A tryptophan on a loop is the most distinctive residue of this site on a DUF306 domain-containing protein from Nocardia. The site also includes strands bearing leucine, isoleucine and threonine side chains.

Target sequence: MGTMIHRVATGLGIAVLLTGCQSADHASVSPSPTTVASHPVDTTPVGATWNVPKAFLGQWKGDAVNGPAITMSIGAGKNSEEIATTSTVDRQSGNRCEHAQRVILVTETELTFSARLLGGAGCAADGATTIVDLRPDGALDYTAPAGPTGTITAVLRRTP

The starting design is a helical minibinder of 81 residues: QTESERRNERYIRFIIRILRQIRRAERQRNRRRKIRILIRILRLLRRTYREAAADPDVSEQIEDVLAVLLEMVVNQLAQQQ

In silico complex, binder last:
């Protein structure tokens, strides 16, 4: 009963006239595991986990270079949950943006989030990627989009 | 390590690769190139999500992450309209 009616695409670039997206797609090179059996003593090539590590938990602040003041709250939880919020304030205009952050990749040293806009104008839209990387000194390297092509980067430090 | 664990690891590596491509698209200055990248990602994600959803050995968390990635790409494509 597989009526693949959704294959009747409208619009241009997404119109896969061949219904080629169903199978035998050349981009379907479903990759074998990128790692063929673990060879080194470190057997796990990717350290993905499901629980947010304690090192990320808490309240964080920092300023982007030529950009907004950033605050971020990261709570406990599991991958796929909205466990963080970000608030940014443009230091020149005072414009505020607030996002809920759903974690979508967790490792011991990196969290990747999908943002959902809670409030503000001229802000990153839903689905924007936000990343925090744990530094050796315990601070976070924050990366997020800034407009169509720009990137905000900052170092966030845990607040007292 | 079980076959289920190996399969889930393959999905995790795919997720990491897709996130890297989503970030590349976010930084793309040319609108047409951005759309082209996002459409390629969307095709891969739809197929992979269908495969994961049909596989009882794939963890619920992986299915959830794949669904979020799909939503992210759809939202980013919508912003190019």
């Amino acid at each position: 009963m597989g009526t693949m009616i959704h294959r009747v695409a409208t619009g241009l670039g997404i119109a896969v006239l061949l219904t080629g997206c169903q199978s035998a797609d050349h981009a379907s090179v479903s990759p074998s595991p990128t790692t063929v059996a673990s060879h080194p003593v470190d057997t796990t090539p990717v350290g993905a986990t499901w629980n947010v590590p304690k090192a990320f938990l808490g309240q964080w602040k920092g300023d982007a270079v030529n950009g907004p003041a950033i605050t971020m709250s990261i709570g406990a939880g599991k991958n796929s949950e909205e466990i963080a919020t970000t608030s940014t304030v443009d230091r020149q205009s005072g414009n505020r943006c607030e996002h809920a952050q759903r974690v979508i990749l967790v490792t011991e040293t990196e969290l990747t989030f999908s943002a959902r806009l809670l409030g503000g104008a001229g802000c990153a839209a839903d689905g924007a990627t936000t990343i925090v990387d744990l530094r050796p000194d315990g601070a976070l390297d924050y990366t997020a989009p800034a407009g169509p092509t720009g990137t905000i980067t900052a170092v966030l430090r845990r607040t007292p | 390590q079980t076959e289920s664990e190996r399969r889930n690891e393959r999905y995790i590596r795919f997720i990491i690769r897709i996130l890297r491509q989503i970030r590349r698209a976010e930084r793309q200055r040319n609108r047409r190139r951005k759309i082209r990248i996002l459409i390629r990602i969307l095709r891969l994600l739809r197929r992979t999500y269908r495969e994961a959803a049909a596989d009882p050995d794939v963890s619920e968390q992986i299915e959830d992450v794949l669904a979020v990635l799909l939503e992210m790409v759809v939202n980013q494509l919508a912003q190019q309209q």

All structures and outcomes here come from computer prediction, with nothing measured in the laboratory.

## Variant 1: position 23

Problem: What does tyrosine in place of Arg23 do in the binder's first helix?

Solution: The modelled interface deteriorates. Arginine lies against target Thr129 and Ile131, where a rigid ring may fit less well, but the variant cannot be placed reliably. The starting design remains the current lead.

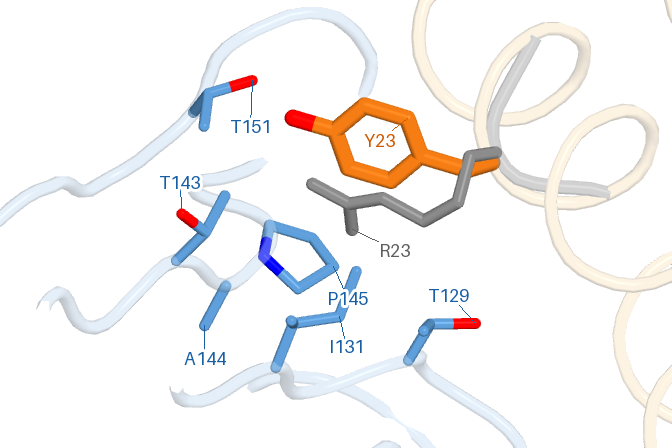
Tyrosine (orange) in place of Arg23 (gray), with target residues in blue, including Thr129 and Ile131. Throughout, dashed lines are the polar contacts of just the one model drawn; only those that persist from model to model count as bonds in the text.

## Variant 2: positions 27 and 75

Problem: How about threonine in place of Arg27 (first helix), with tyrosine in place of Asn75 (third helix)?

Solution: The pair underperforms in silico. Arg27 grazes target Thr149, and Asn75 rests on target Asp126. The new pose is uncertain, and neither mutation can be blamed alone.

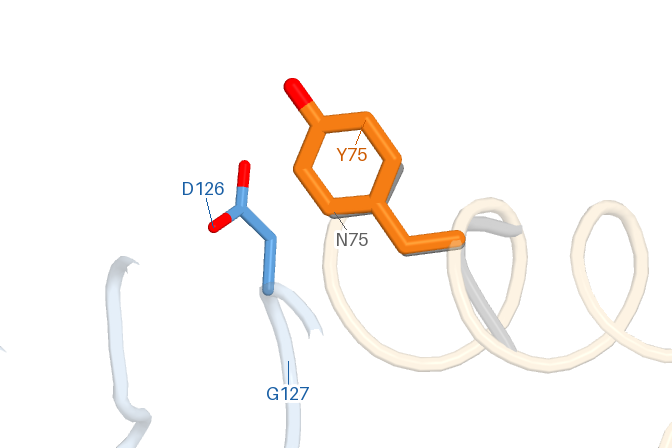
Tyrosine in place of Asn75, near target Asp126 and Gly127.

## Variant 3: positions 10 and 28

Problem: What follows from leucine in place of Arg10 (first helix) and tyrosine in place of Gln28 (a loop)?

Solution: The modelled interface holds level, and neither mutation is kept. Gln28 only brushes target Pro148 and Thr149, while Arg10 and both new residues lack lasting contacts.

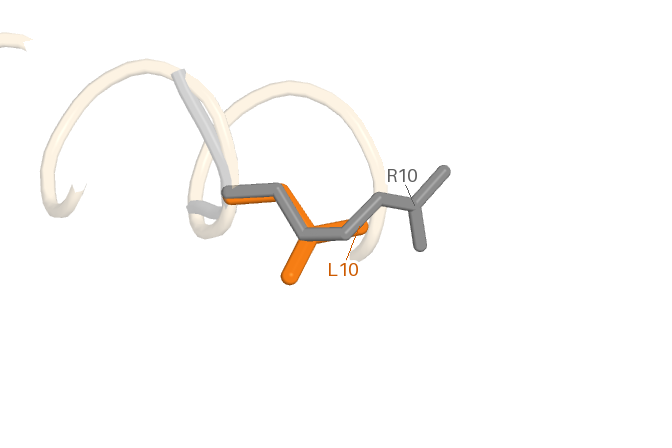
Leucine in place of Arg10, with no target residue nearby.

## Variant 4: position 61

Problem: Does asparagine in place of Gln61, in the third helix, matter?

Solution: The modelled interface improves greatly, making this the current lead. The shorter amide stays against target Trp50 and adds a hydrogen bond to target Lys78. The pose moves, bringing binder Val65 onto target Asn79, so a closer fit along this loop may explain the gain.

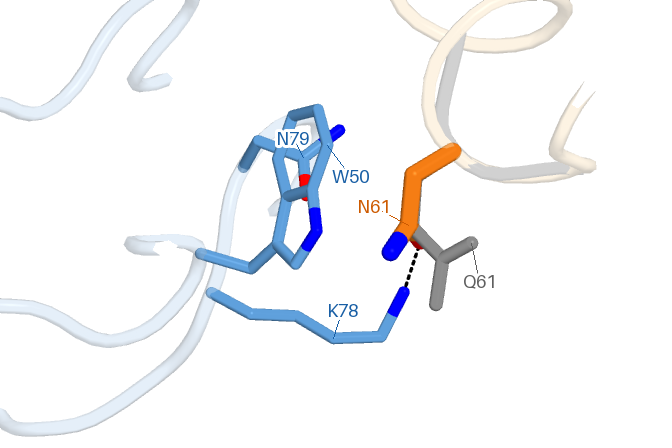
Asparagine in place of Gln61, with target Trp50, Lys78 and Asn79.

## Variant 5: positions 19 and 76

Problem: What about isoleucine in place of Leu19 (first helix) and histidine in place of Gln76 (third helix)?

Solution: This variant outperforms the current lead in silico, and both mutations carry forward. Isoleucine keeps target Ile104 and Leu105 but leaves Thr112, while histidine preserves the hydrogen bond to target Gly127's backbone. As the binder resettles, its Gln79 bonds to target Asp126's backbone, though the contacts with target Lys78 and Asn79 lapse.

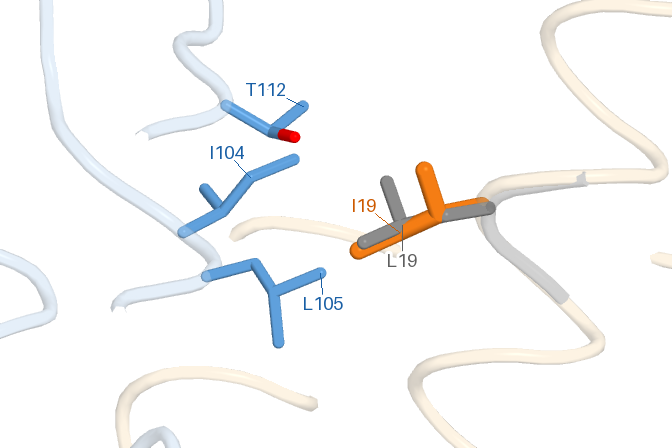
Isoleucine in place of Leu19, with target Ile104, Leu105 and Thr112.

## Variant 6: position 64

Problem: How does tyrosine in place of Asp64 fare in the third helix?

Solution: The modelled interface deteriorates sharply. Aspartate hardly reaches target Ser80, whereas tyrosine presses against it and hydrogen-bonds to target Arg102. However, binder Asn75 loses target Asp126, suggesting that making room for the ring displaces the helix.

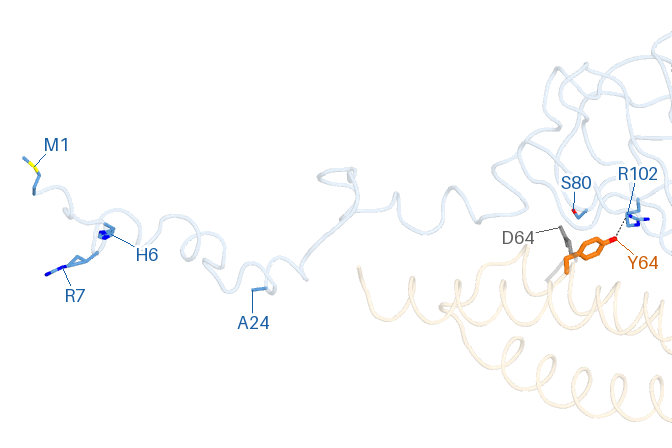
Tyrosine in place of Asp64, with target residues including Ser80 and Arg102.

## Variant 7: position 76

Problem: What happens with glutamine back in place of His76?

Solution: It underperforms by a wide margin in silico. Both residues hydrogen-bond to target Gly127's backbone, and the binder even gains contacts with target Val46 and Asn79, so the contacts leave the drop unexplained. The reversal does point to histidine as the useful mutation in variant 5.

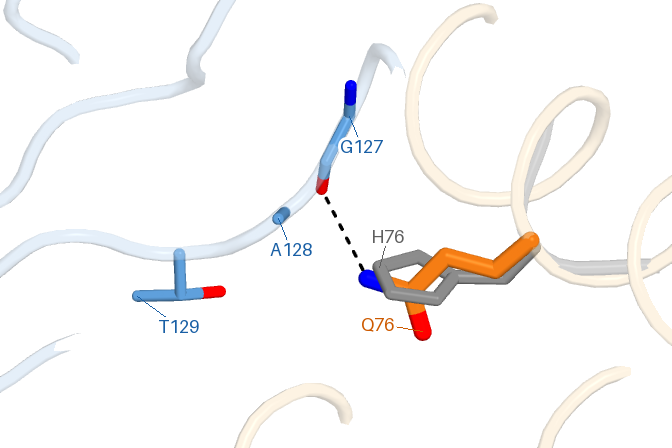
Glutamine in place of His76, with target Gly127, Ala128 and Thr129.

## Variant 8: positions 12 and 16

Problem: What do leucine in place of Ile12 and threonine in place of Ile16 do in the first helix?

Solution: In silico, little changes, and the current lead stands. Position 12 goes from skimming target Ala48 and Trp50 to leaning on Trp50, while the smaller threonine nearly loses target Leu105. The effects may cancel.

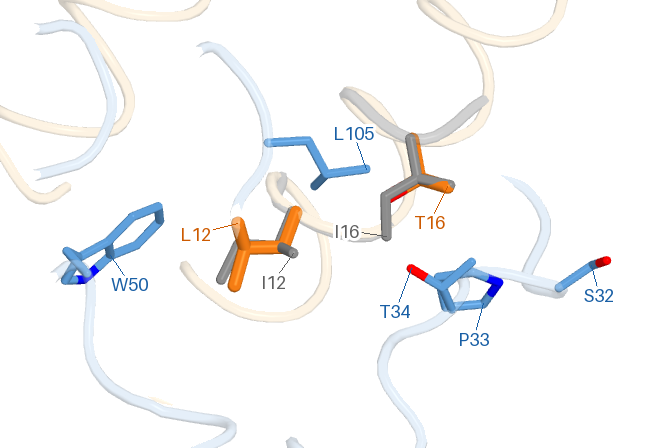
Leucine in place of Ile12 and threonine in place of Ile16, with target residues including Trp50 and Leu105.

## Variant 9: position 63

Problem: Does leucine in place of Glu63, in the third helix, make a difference?

Solution: The modelled interface is about as good as before, and leucine is not adopted. Neither side chain engages the target consistently, which may be why losing the charge matters little.

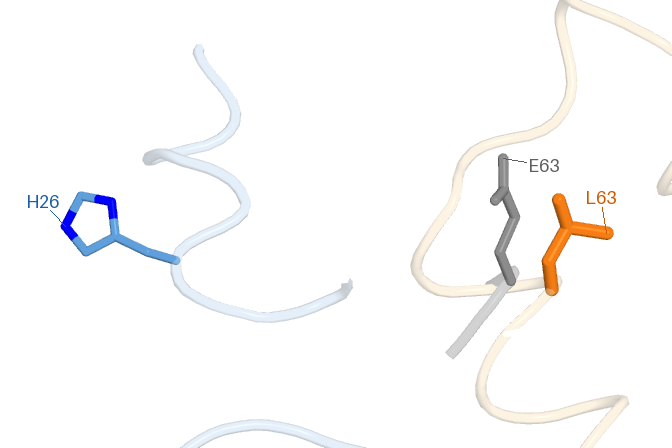
Leucine in place of Glu63, near target His26.

## Variant 10: position 71

Problem: What comes of lysine in place of Glu71, a charge reversal in the third helix?

Solution: Lysine underperforms in silico. Glutamate accepts a hydrogen bond from target Thr10, a role lysine's side chain cannot fill. Lysine finds no regular partner, and binder Asn75 slips off target Asp126.

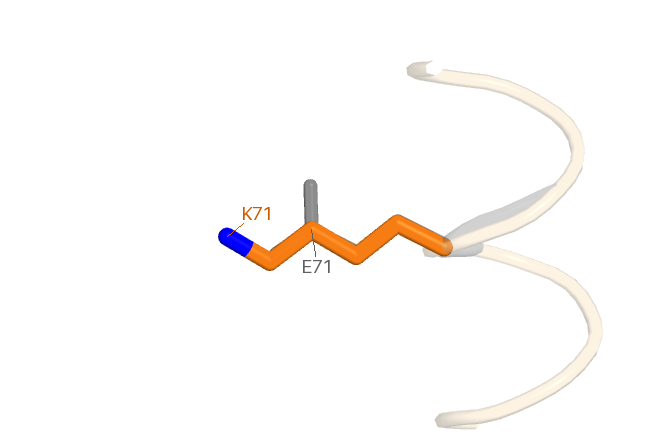
Lysine in place of Glu71, with no target residue close enough to show.

## Variant 11: positions 16 and 79

Problem: How do arginine in place of Ile16 and arginine in place of Gln79, in the third helix, fare together?

Solution: The modelled interface deteriorates. Arg16 retains target Leu105 and adds a salt bridge to target Glu110, while Arg79 keeps glutamine's contacts with target Ala125 and Asp126. Binder Asn75 loses target Asp126, so the altered pose may cost more than the bridge supplies.

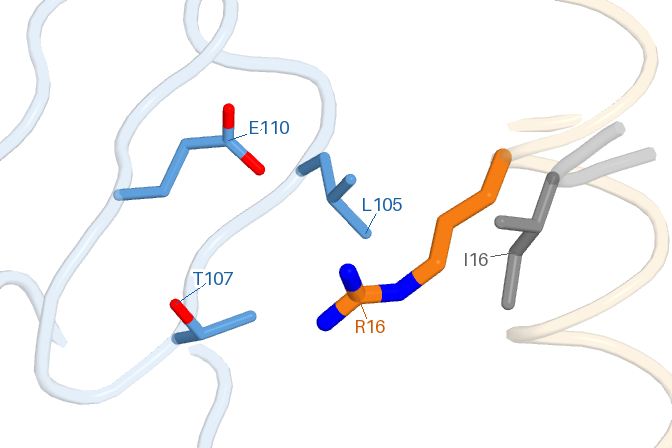
Arginine in place of Ile16, with target Leu105, Thr107 and Glu110.

## Variant 12: position 79

Problem: What does lysine in place of Gln79 do?

Solution: It underperforms severely in silico. Glutamine sits against target Ala125 and hydrogen-bonds to target Asp126's backbone. Lysine only grazes the alanine and loses the bond, a likely reason for the drop.

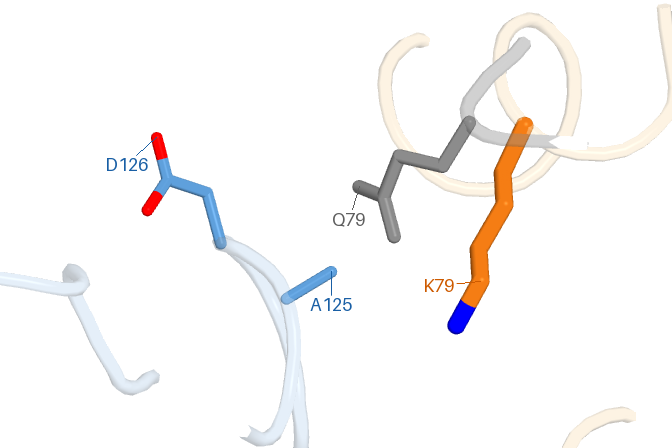
Lysine in place of Gln79, with target Ala125 and Asp126.

## Variant 13: position 23

Problem: How does histidine in place of Arg23 compare?

Solution: With histidine, the modelled interface deteriorates. Arginine spans target Thr129 and Ile131, while histidine scarcely reaches Ile131. Together with variant 1, this suggests that a long, flexible chain suits the spot better than a ring.

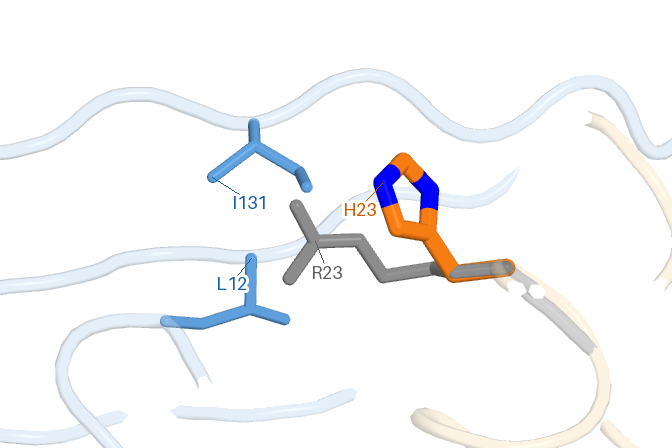
Histidine in place of Arg23, with target Leu12 and Ile131.

## Variant 14: position 10

Problem: What is the effect of tyrosine in place of Arg10?

Solution: The modelled interface improves, and this variant becomes the current lead. The pose changes, but neither residue holds a lasting target contact, so the cause is unclear.

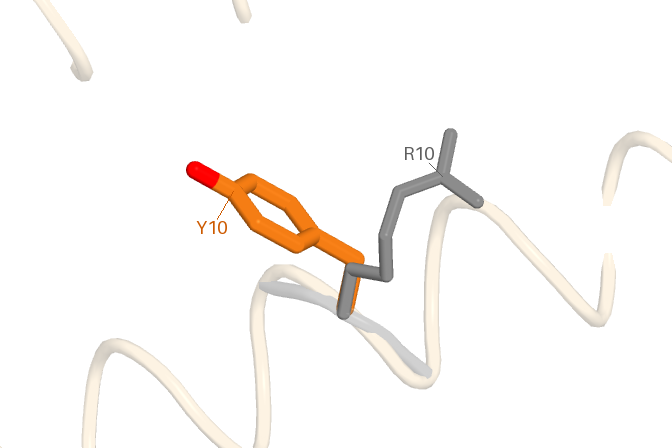
Tyrosine in place of Arg10, with no target residue in range.

## Variant 15: position 72

Problem: What follows from glutamine in place of Met72, in the third helix?

Solution: The modelled interface deteriorates greatly. Methionine nestles against target Ile104, Ser114 and Gly127. Glutamine hydrogen-bonds to target Thr129 and the Gly127 backbone but leaves Ile104 and Ser114. The polar bonds apparently cannot repay the lost nonpolar packing.

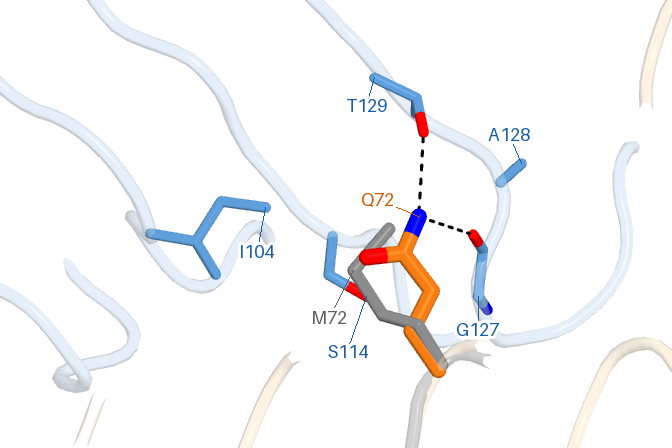
Glutamine in place of Met72, with target residues including Ile104, Ser114, Gly127 and Thr129.

## Variant 16: position 13

Problem: Does threonine in place of Arg13, in the first helix, change anything?

Solution: It underperforms in silico. Neither residue touches the target consistently here, so contacts offer no explanation. Threonine's weaker tendency to form helices may contribute.

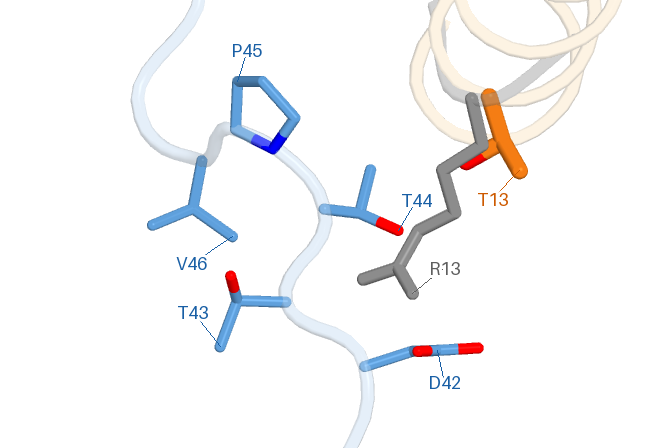
Threonine in place of Arg13, near target residues Asp42 through Val46.

## What the predictions favor

The best design is variant 14, which far outperforms the start in silico and has a confidently predicted interface. It carries Tyr10, Ile19, Asn61 and His76: QTESERRNEYYIRFIIRIIRQIRRAERQRNRRRKIRILIRILRLLRRTYREAAADPDVSENIEDVLAVLLEMVVNHLAQQQ

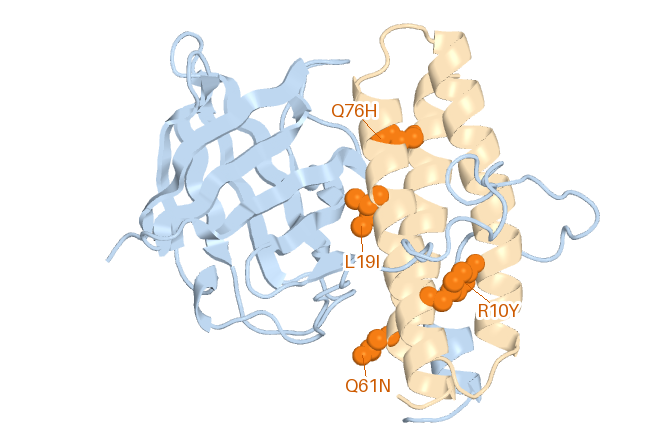
The final complex, with the target pale blue, the binder pale orange and the mutated side chains as orange spheres.

The predictions favor a nonpolar center, with binder Ile16, Ile19, Val65, Val68 and Met72 covering target Ile104 and Leu105. At target Trp50, they favor the short amide of binder Asn61 beside Ile62. Along target Ala125 to Gly127, the binder supplies polar Asn75, His76 and Gln79, the last two bonding to backbone. The binder's long Arg23 lies across target Thr129 and Ile131, and its Glu26 hydrogen-bonds to that threonine. Binder Tyr10, Arg13 and Glu71 are also preferred, for less certain reasons.

The predictions disfavor rings at binder position 23, tyrosine at 64, glutamine at 72 or 76, and lysine at 71 or 79. They also caution against adding a hydrogen bond or salt bridge at the expense of existing packing.